# Tuning a helical minibinder against a DUF4142 protein

The target is a DUF4142 domain-containing protein from the bacterial family Hymenobacteraceae. Its binding site is mostly helical and combines a cluster of acidic side chains with a stretch of threonines and nonpolar residues near the N-terminus.

Target sequence: MAGTMMYGTRSITEATFLTEAASSGMMEVQLGKLALDRSANSEVKKFAQMMVDHHTKANQELTTIASGMNLTLPTTLLEDHQKIVDKLSKLTGSEFDEKYMDEMETAHERDIALFEVVSNGAPTTSVRAFAIRTLPTLRIHEHHADKLDDKVD

The starting minibinder, 91 residues long: NRIRYKKLKRQLRALKIIQMLIRLIIFILSAFKEALENSDADGDEKEKKEKIIKILEFMIKTLEGMDEKVKKKQKKVEKDIAEMKEKMKRQ

Modelled complex:
């Protein structure tokens, strides 16, 4: 009984990680597309294009991993991510740019914290490997977001 | 003022990360509790199952209280950030 429950708990934990990562990645793609439409700042647009390109690719890889585990990922944002999209959707001009870069810095810090935990402890090799592979890209994104947040604030 | 402003923003980001972790743990514990409630058990195993469920319920309730405290702190820090930003605009 105890061994079976430990096994089930680990599966639930990895499913939770993949679900959170999928939703965060979808949010970052949606917000990137919004920023490409709304921003007049060329540096913000360049960052936004990078978000769309890199997170679309990461989400595809995530789908492949989840499929191999017979796990269905969400196709809509989790509530907390949807609230962020809704908030930014109401903004225009420099206020949009400021909030977008702030949210992207925060989102990537959250992603890094999550992926560091998974990279150290996930029992499924493909999940752990995905976290390890993705962390350098997330750190580059966070660094860019941090720099741009300073400029648009 | 700019150093303090950046400190407040870092604090808010830390609170948002903590909130995500609290909510993920609540979700995991809730899913585990539900799976356990739906499992078959009898005799001594049923008693152990029920005891574990009560422990999970306590942990979930405690984390929900922590989530509420983090929300309150976030709102306070957001207010402080807004006030600091206004102060910096006037200078």
């Amino acid at each position: 009984m105890a061994g079976t429950m430990m096994y089930g708990t680990r599966s639930i934990t990895e499913a939770t990680f993949l679900t959170e990562a999928a939703s965060s990645g979808m949010m970052e793609v949606q917000l990137g597309k919004l920023a490409l439409d709304r921003s007049a700042n060329s540096e913000v647009k360049k960052f936004a294009q990078m978000m769309v390109d890199h997170h679309t690719k990461a989400n595809q890889e995530l789908t492949t991993i989840a499929s191999g585990m017979n796990l269905t990922l969400p196709t809509t944002l989790l509530e907390d991510h949807q609230k962020i999209v809704d908030k930014l959707s109401k903004l225009t001009g420099s206020e949009f740019d400021e909030k977008y870069m702030d949210e992207m810095e925060t989102a990537h810090e959250r992603d890094i914290a999550l992926f560091e935990v998974v990279s150290n402890g996930a029992p499924t090799t493909s999940v752990r490997a995905f976290a390890i592979r993705t962390l350098p890209t997330l750190r580059i994104h966070e660094h860019h977001a941090d720099k741009l947040d300073d400029k648009v604030d | 003022n700019r150093i303090r402003y950046k400190k407040l923003k870092r604090q808010l980001r830390a609170l948002k990360i903590i909130q995500m972790l609290i909510r993920l743990i609540i979700f995991i514990l809730s899913a585990f509790k539900e799976a356990l409630e739906n499992s078959d058990a009898d005799g001594d195993e049923k008693e152990k199952k029920e005891k574990i469920i009560k422990i999970l319920e306590f942990m979930i309730k405690t984390l929900e209280g922590m989530d509420e405290k983090v929300k309150k702190k976030q709102k306070k820090v957001e207010k402080d950030i807004a006030e600091m930003k206004e102060k910096m605009k006037r200078q």

All structures and binding outcomes here come from prediction, and none has been measured.

The binder meets the target mainly through its first helix. Early in that helix, K6, K9 and R13 form salt bridges with the acidic cluster. Farther along, I17, M20, L24, F27, I28, A31 and F32 make a nonpolar stripe that lies against the target's helices. Each trial makes one substitution in the parent sequence, meaning the best design so far, and is judged against it.

## Trial 1: L24Y

Introducing L24Y into the binder sharply lowers its predicted affinity. L24 sits midway along the stripe, against target E20, and with tyrosine there the binder has no reliable modeled placement. A likely reading is that the long, rigid phenol does not fit where leucine does. L24 stays.

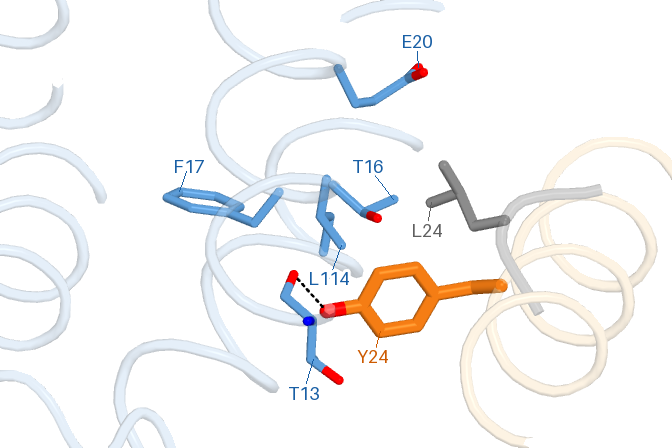
L24Y, with the old side chain in gray, the new one in orange, and target T13, T16, F17, E20 and L114 in blue. The close-ups each come from a single predicted structure, whose polar contacts are dashed; the text goes by what most predictions agree on, which may be fewer bonds.

## Trial 2: I17P

In the model, I17P seems strongly unfavorable to binding. Binder I17 rests against target E109 and R110, whereas the variant finds no convincing pose. Proline lacks the amide hydrogen that a helix needs, so it probably distorts the first helix in the middle of its binding face. The substitution is dropped.

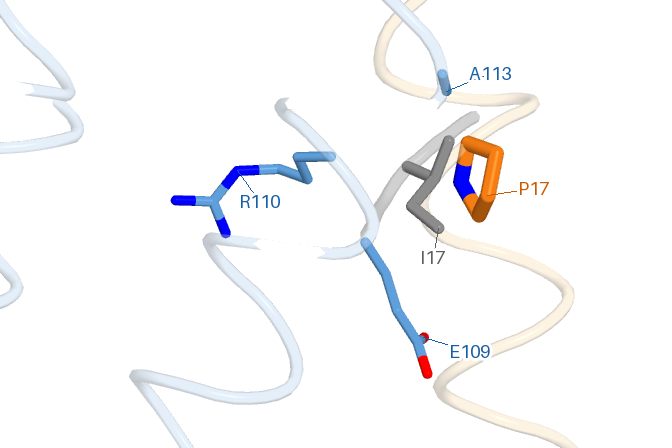
I17P overlaid on the parent's pose, with target E109, R110 and A113.

## Trial 3: I28T

The I28T variant's predicted affinity decreases. Binder I28 lies across target T13 and T16, while threonine reaches only T13. Threonine keeps the β-branch but is shorter and more polar, which suggests that this spot needs a larger nonpolar surface. I28 is kept.

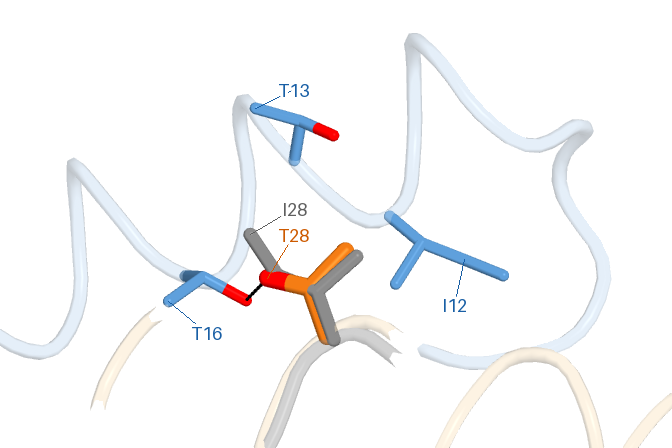
I28T beside target I12, T13 and T16.

## Trial 4: I17V

With I17V, computed affinity is greatly improved over the parent sequence. Valine touches the same target residues as isoleucine, E109 and R110, so the contacts do not explain the gain. Perhaps trimming one carbon lets the helix settle better against the aliphatic stems of those side chains. The I17V design becomes the parent sequence.

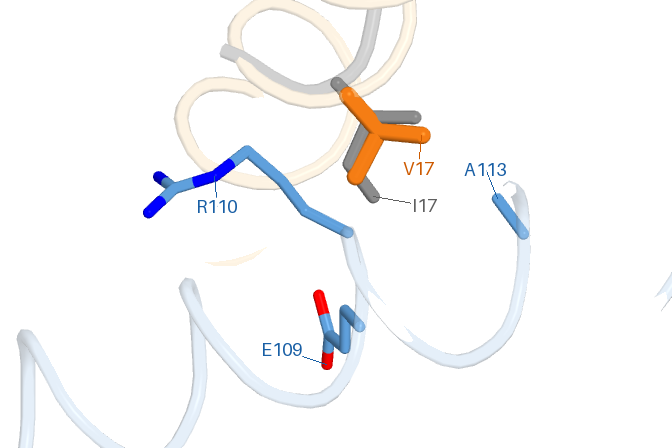
I17V beside target E109, R110 and A113.

## Trial 5: R13L

When R13L is modeled, the complex is severely destabilized. In the new parent sequence, R13 forms salt bridges with target D102, E105, E109 and D149 and lies along E105, T106 and E109. The leucine variant cannot be placed with confidence, presumably because a hydrocarbon offers these carboxylates neither charge nor hydrogen bonds. R13 stays.

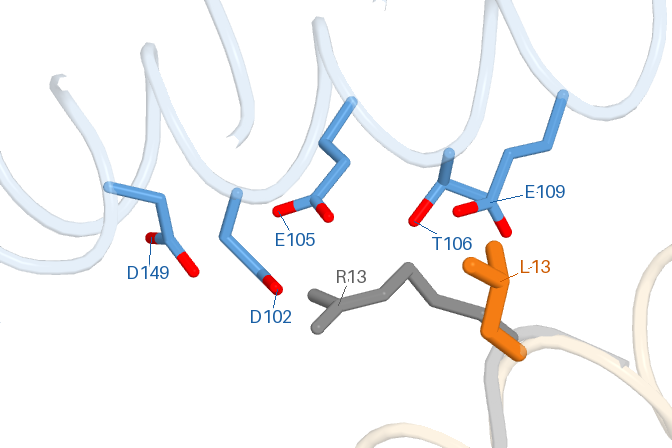
R13L overlaid on the parent's pose, with target D102, E105, T106, E109 and D149.

## Trial 6: Y5H

Introducing Y5H leaves predicted affinity about where it was. Near the start of the first helix, binder Y5 leans on target D153 and hydrogen bonds to it, while histidine only grazes that residue. The bond seems dispensable, perhaps because D153 is at the very end of the target chain, outside any helix. With nothing gained, Y5 remains.

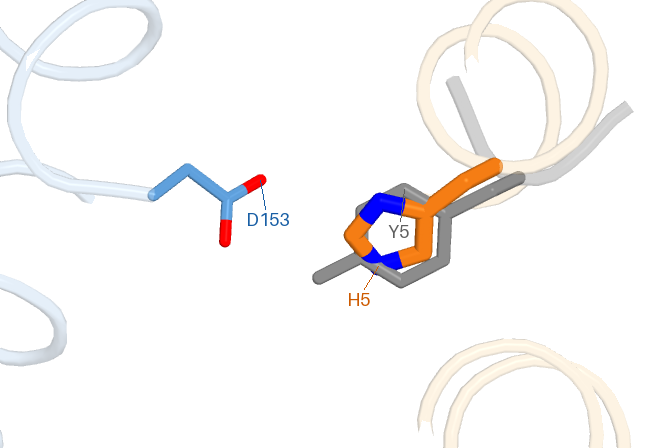
Y5H next to target D153.

## Trial 7: A35Y

Placed in the parent sequence, A35Y appears inconsequential for predicted binding. Binder A35, late in the first helix, sits against target T4, which the much larger tyrosine only brushes. Binder I52 also picks up a contact with target M5, to no net benefit. There seems to be room for bulk at this edge but little use for it, and A35 stays.

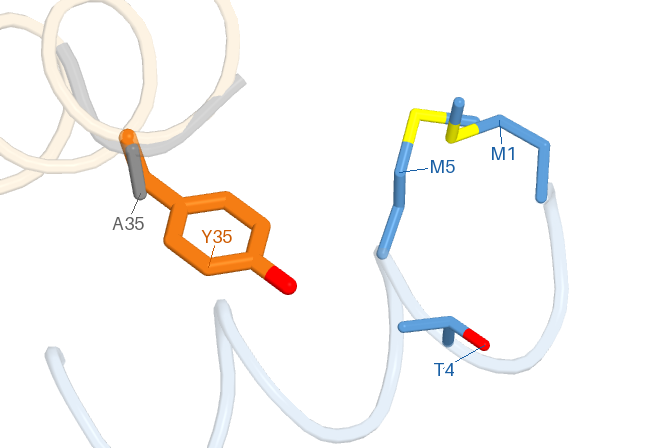
A35Y near target M1, T4 and M5.

## Trial 8: S39A

The S39A variant's computed affinity is essentially maintained. This binder position lies in the loop after the first helix, where neither serine nor alanine makes lasting contact with the target. That probably explains why the hydroxyl is not missed. The parent sequence is unchanged.

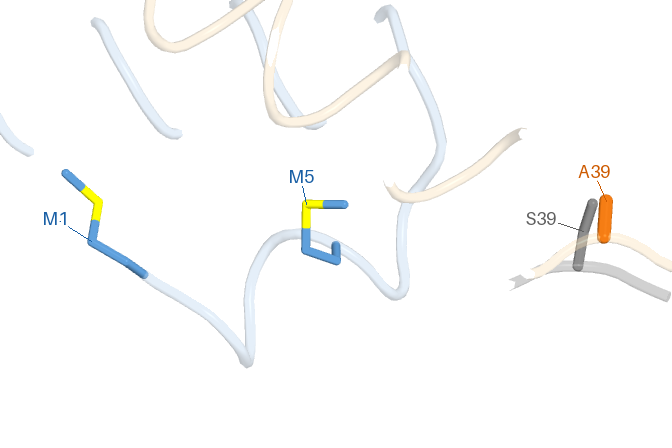
S39A shown with target M1 and M5.

## Trial 9: F32M

With F32M, predicted affinity stays close to that of the parent sequence. Binder F32, toward the far end of the stripe, touches target I12 in the current parent, and methionine touches T9 instead. Binder K16 also comes near the like charge of target K99. A flexible nonpolar chain apparently serves about as well as the ring, but it is not carried forward.

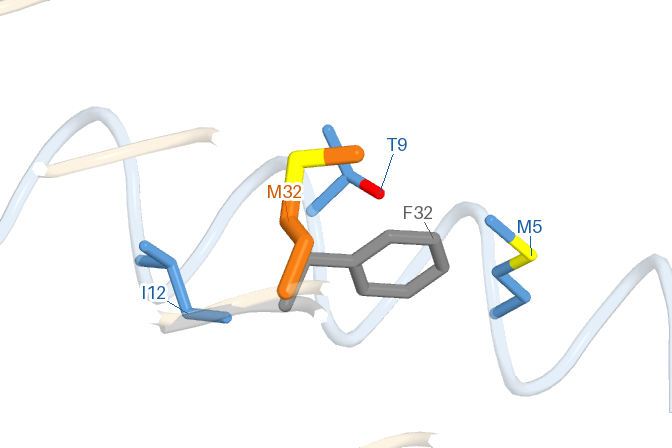
F32M beside target M5, T9 and I12.

## Trial 10: N38E

When N38E is modeled, the stability of the complex is little affected. At the end of the binder's first helix, neither asparagine nor glutamate engages the target steadily, so the new charge probably sits too far out to matter. Binder I28 loses its contact with target I12 at no evident cost. N38 is retained.

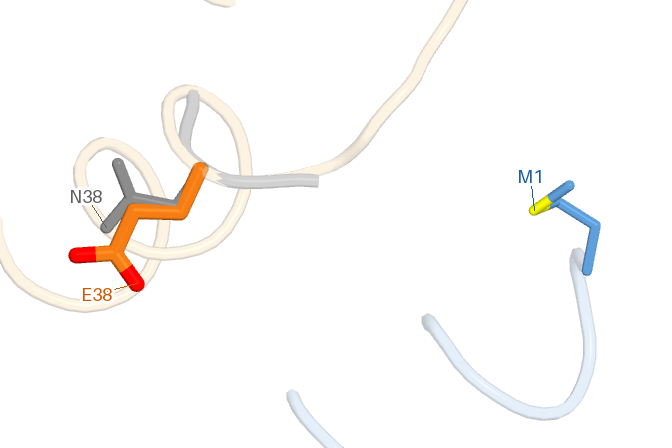
N38E shown with target M1.

## Trial 11: R13H

Introducing R13H roughly preserves predicted affinity. The arginine salt bridges go, but histidine hydrogen bonds to target D102, T106 and E109 and still lies against E105 and E109. Elsewhere, binder K16 approaches target K99, and binder I52 meets target M5.

Set beside R13L, this suggests that well-placed hydrogen bonds can stand in for salt bridges here, while a purely nonpolar side chain cannot. The parent sequence keeps R13.

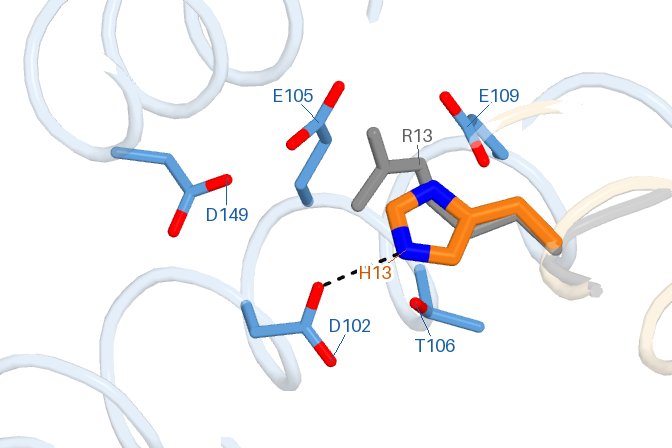
R13H among target D102, E105, T106, E109 and D149.

## Trial 12: K9E

By prediction, K9E looks highly unfavorable to binding. Binder K9 pairs with target D102, D149 and D153, and reversing its charge leaves no dependable pose. The natural inference is that glutamate both forfeits those salt bridges and repels the aspartates, although this trial cannot separate the two effects. K9 stays.

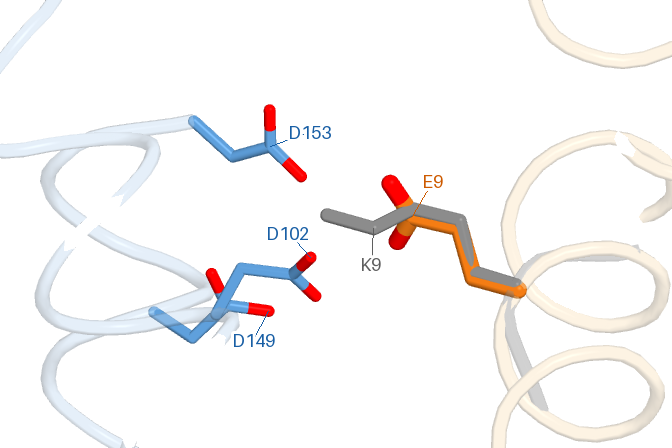
K9E overlaid on the parent's pose, with target D102, D149 and D153.

## Trial 13: I28F

The I28F variant's predicted affinity falls steeply. In the parent sequence, I28 nestles among target I12, T13 and T16. Phenylalanine keeps I12 and T13 but trades T16 for T9. At the other end of the helix, binder Y5 loses its hydrogen bond to target D153, and binder R2 gains one to the backbone of target D150.

Such distant changes suggest that the ring shifts the whole helix. Both threonine and phenylalanine lose target T16, so isoleucine may have just the size and shape to hold that contact, and it is kept.

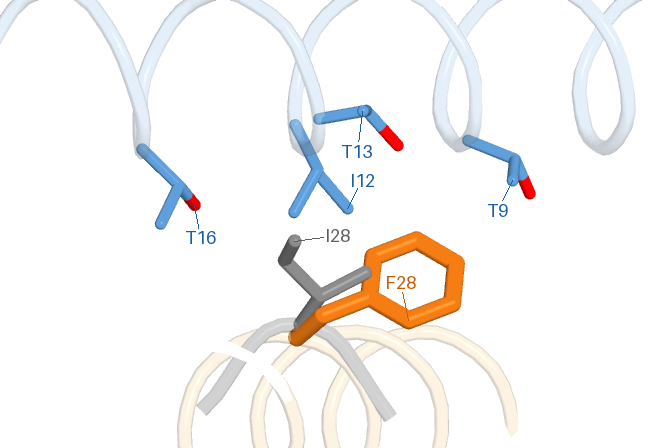
I28F beside target T9, I12, T13 and T16.

## Trial 14: L24G

With L24G, computed affinity is greatly diminished relative to the parent sequence. Binder L24 now covers target T16 and E20, and the glycine variant has no well-defined placement. Glycine removes the packing surface and also tends to loosen helices. Together with L24Y, this points to a need for a medium-sized nonpolar side chain, and leucine remains.

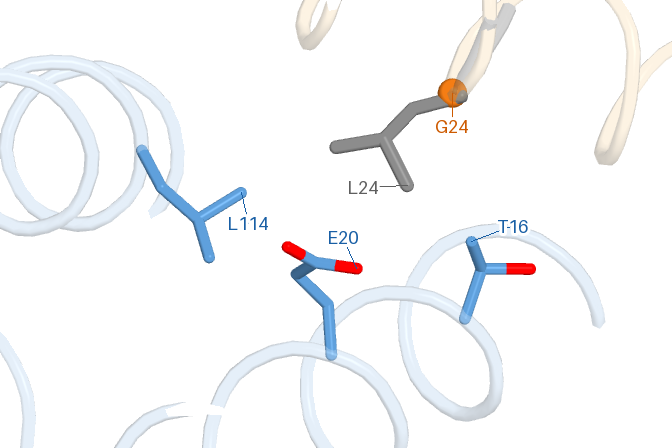
L24G overlaid on the parent's pose, with target T16, E20 and L114.

## Trial 15: R13Y

When R13Y is modeled, the complex is strongly destabilized. The salt bridges from binder R13 to target D102, E105, E109 and D149 are given up, and no credible pose emerges. Tyrosine can donate a hydrogen bond, so that ability alone seems insufficient. Its larger ring may crowd the site or hold the hydroxyl beyond the partners that histidine reaches. R13 stays.

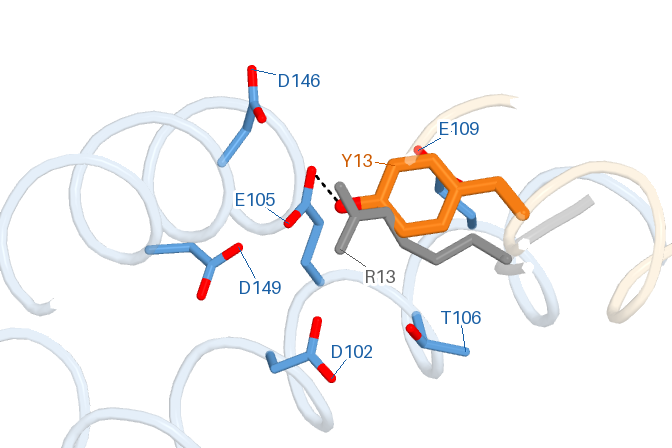
R13Y with target D102, E105, T106, E109, D146 and D149.

## Trial 16: L21F

Introducing L21F raises the binder's predicted affinity. L21, in the first helix, makes no persistent contact with the target, but phenylalanine reaches target A113, L114 and V117. Covering this nonpolar patch is the likely source of the gain, which comes even though binder R13 loses its salt bridge to target D102. L21F joins I17V in the parent sequence.

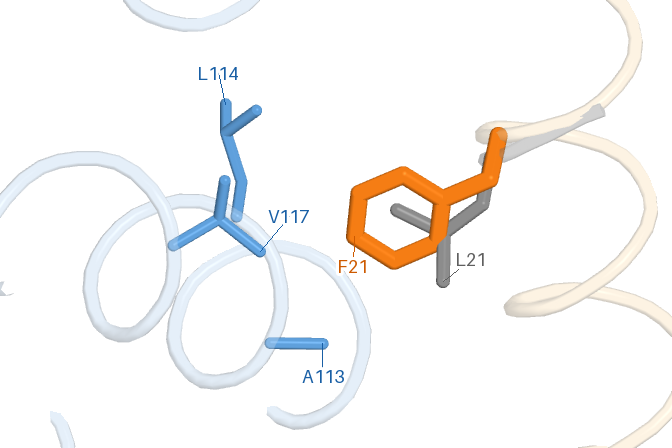
L21F beside target A113, L114 and V117.

## Trial 17: R13P

In the updated parent sequence, R13P seems very unfavorable to modeled binding. Binder R13 here forms salt bridges with target E105 and E109 and also rests on T106, while the proline variant cannot be positioned reliably. Proline has nothing to donate to the acids and probably disrupts the helix too. It is discarded.

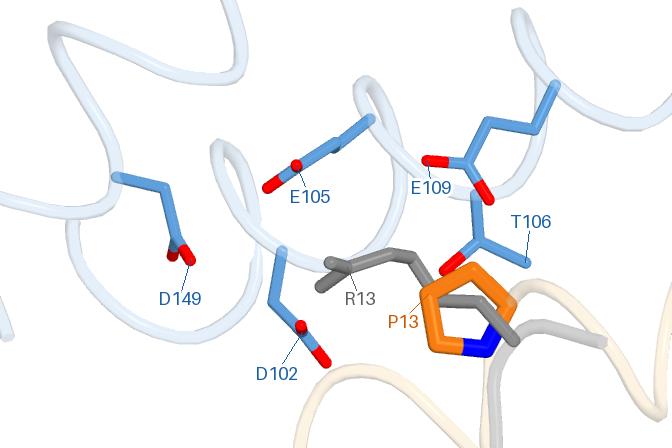
R13P overlaid on the parent's pose, with target D102, E105, T106, E109 and D149.

## Trial 18: F32I

The F32I variant's predicted affinity holds about level. Binder F32 contacts target M5 in this parent, whereas isoleucine contacts T9, as methionine does in F32M. The position seems to accept nonpolar side chains of varied shape, each finding a nearby partner. F32 is retained.

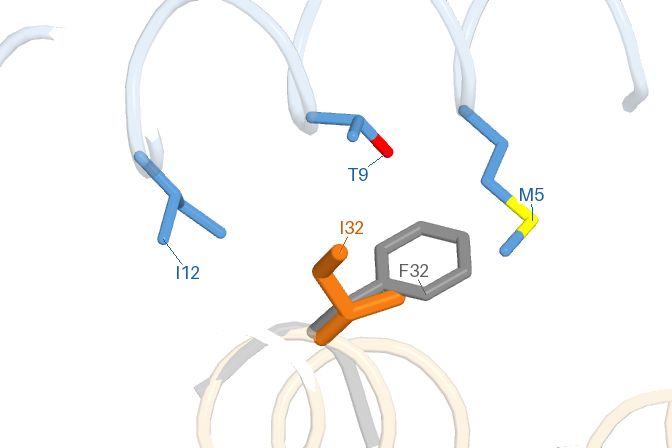
F32I beside target M5, T9 and I12.

## The design with I17V and L21F

The best design overall carries I17V and L21F: NRIRYKKLKRQLRALKVIQMFIRLIIFILSAFKEALENSDADGDEKEKKEKIIKILEFMIKTLEGMDEKVKKKQKKVEKDIAEMKEKMKRQ

It is predicted to bind far better than the starting design, and its interface is modeled with confidence.

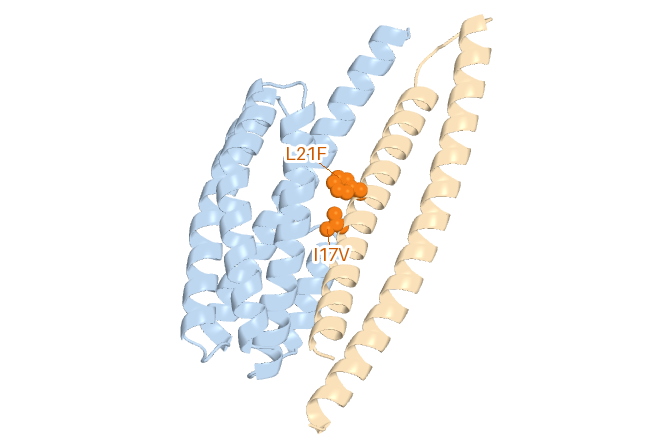
The whole final complex, with the target in pale blue, the binder in pale orange, and the I17V and L21F side chains as orange spheres.

## What this target wants from a binder

The predictions favor an unbroken helix that presents basic residues to the target's acidic cluster, followed by a closely fitted nonpolar stripe. At the charged end, they favor lysine at binder position 9, facing target D102, D149 and D153. Binder position 13 does best with arginine or histidine, either of which makes polar contacts around target E109.

Along the binder's stripe, size appears to matter position by position. The models prefer a compact valine at 17 against target E109 and R110, and a phenylalanine at 21 that reaches target A113, L114 and V117. They favor medium aliphatic side chains at 24 and 28, with leucine over target T16, F17 and E20 and isoleucine over target I12, T13 and T16.

Binder positions 5, 32, 35, 38 and 39 tolerate the substitutions tried, without predicted benefit. The packing of binder M20, F27 and A31 is untested, as are the salt bridges from binder K6, R23 and K85 to target D150, D80 and E98, respectively.

In the binder, the predictions argue against proline within the binding helix, an acid at 9, leucine or tyrosine at 13, and either shrinking 24 and 28 or enlarging them to aromatic rings.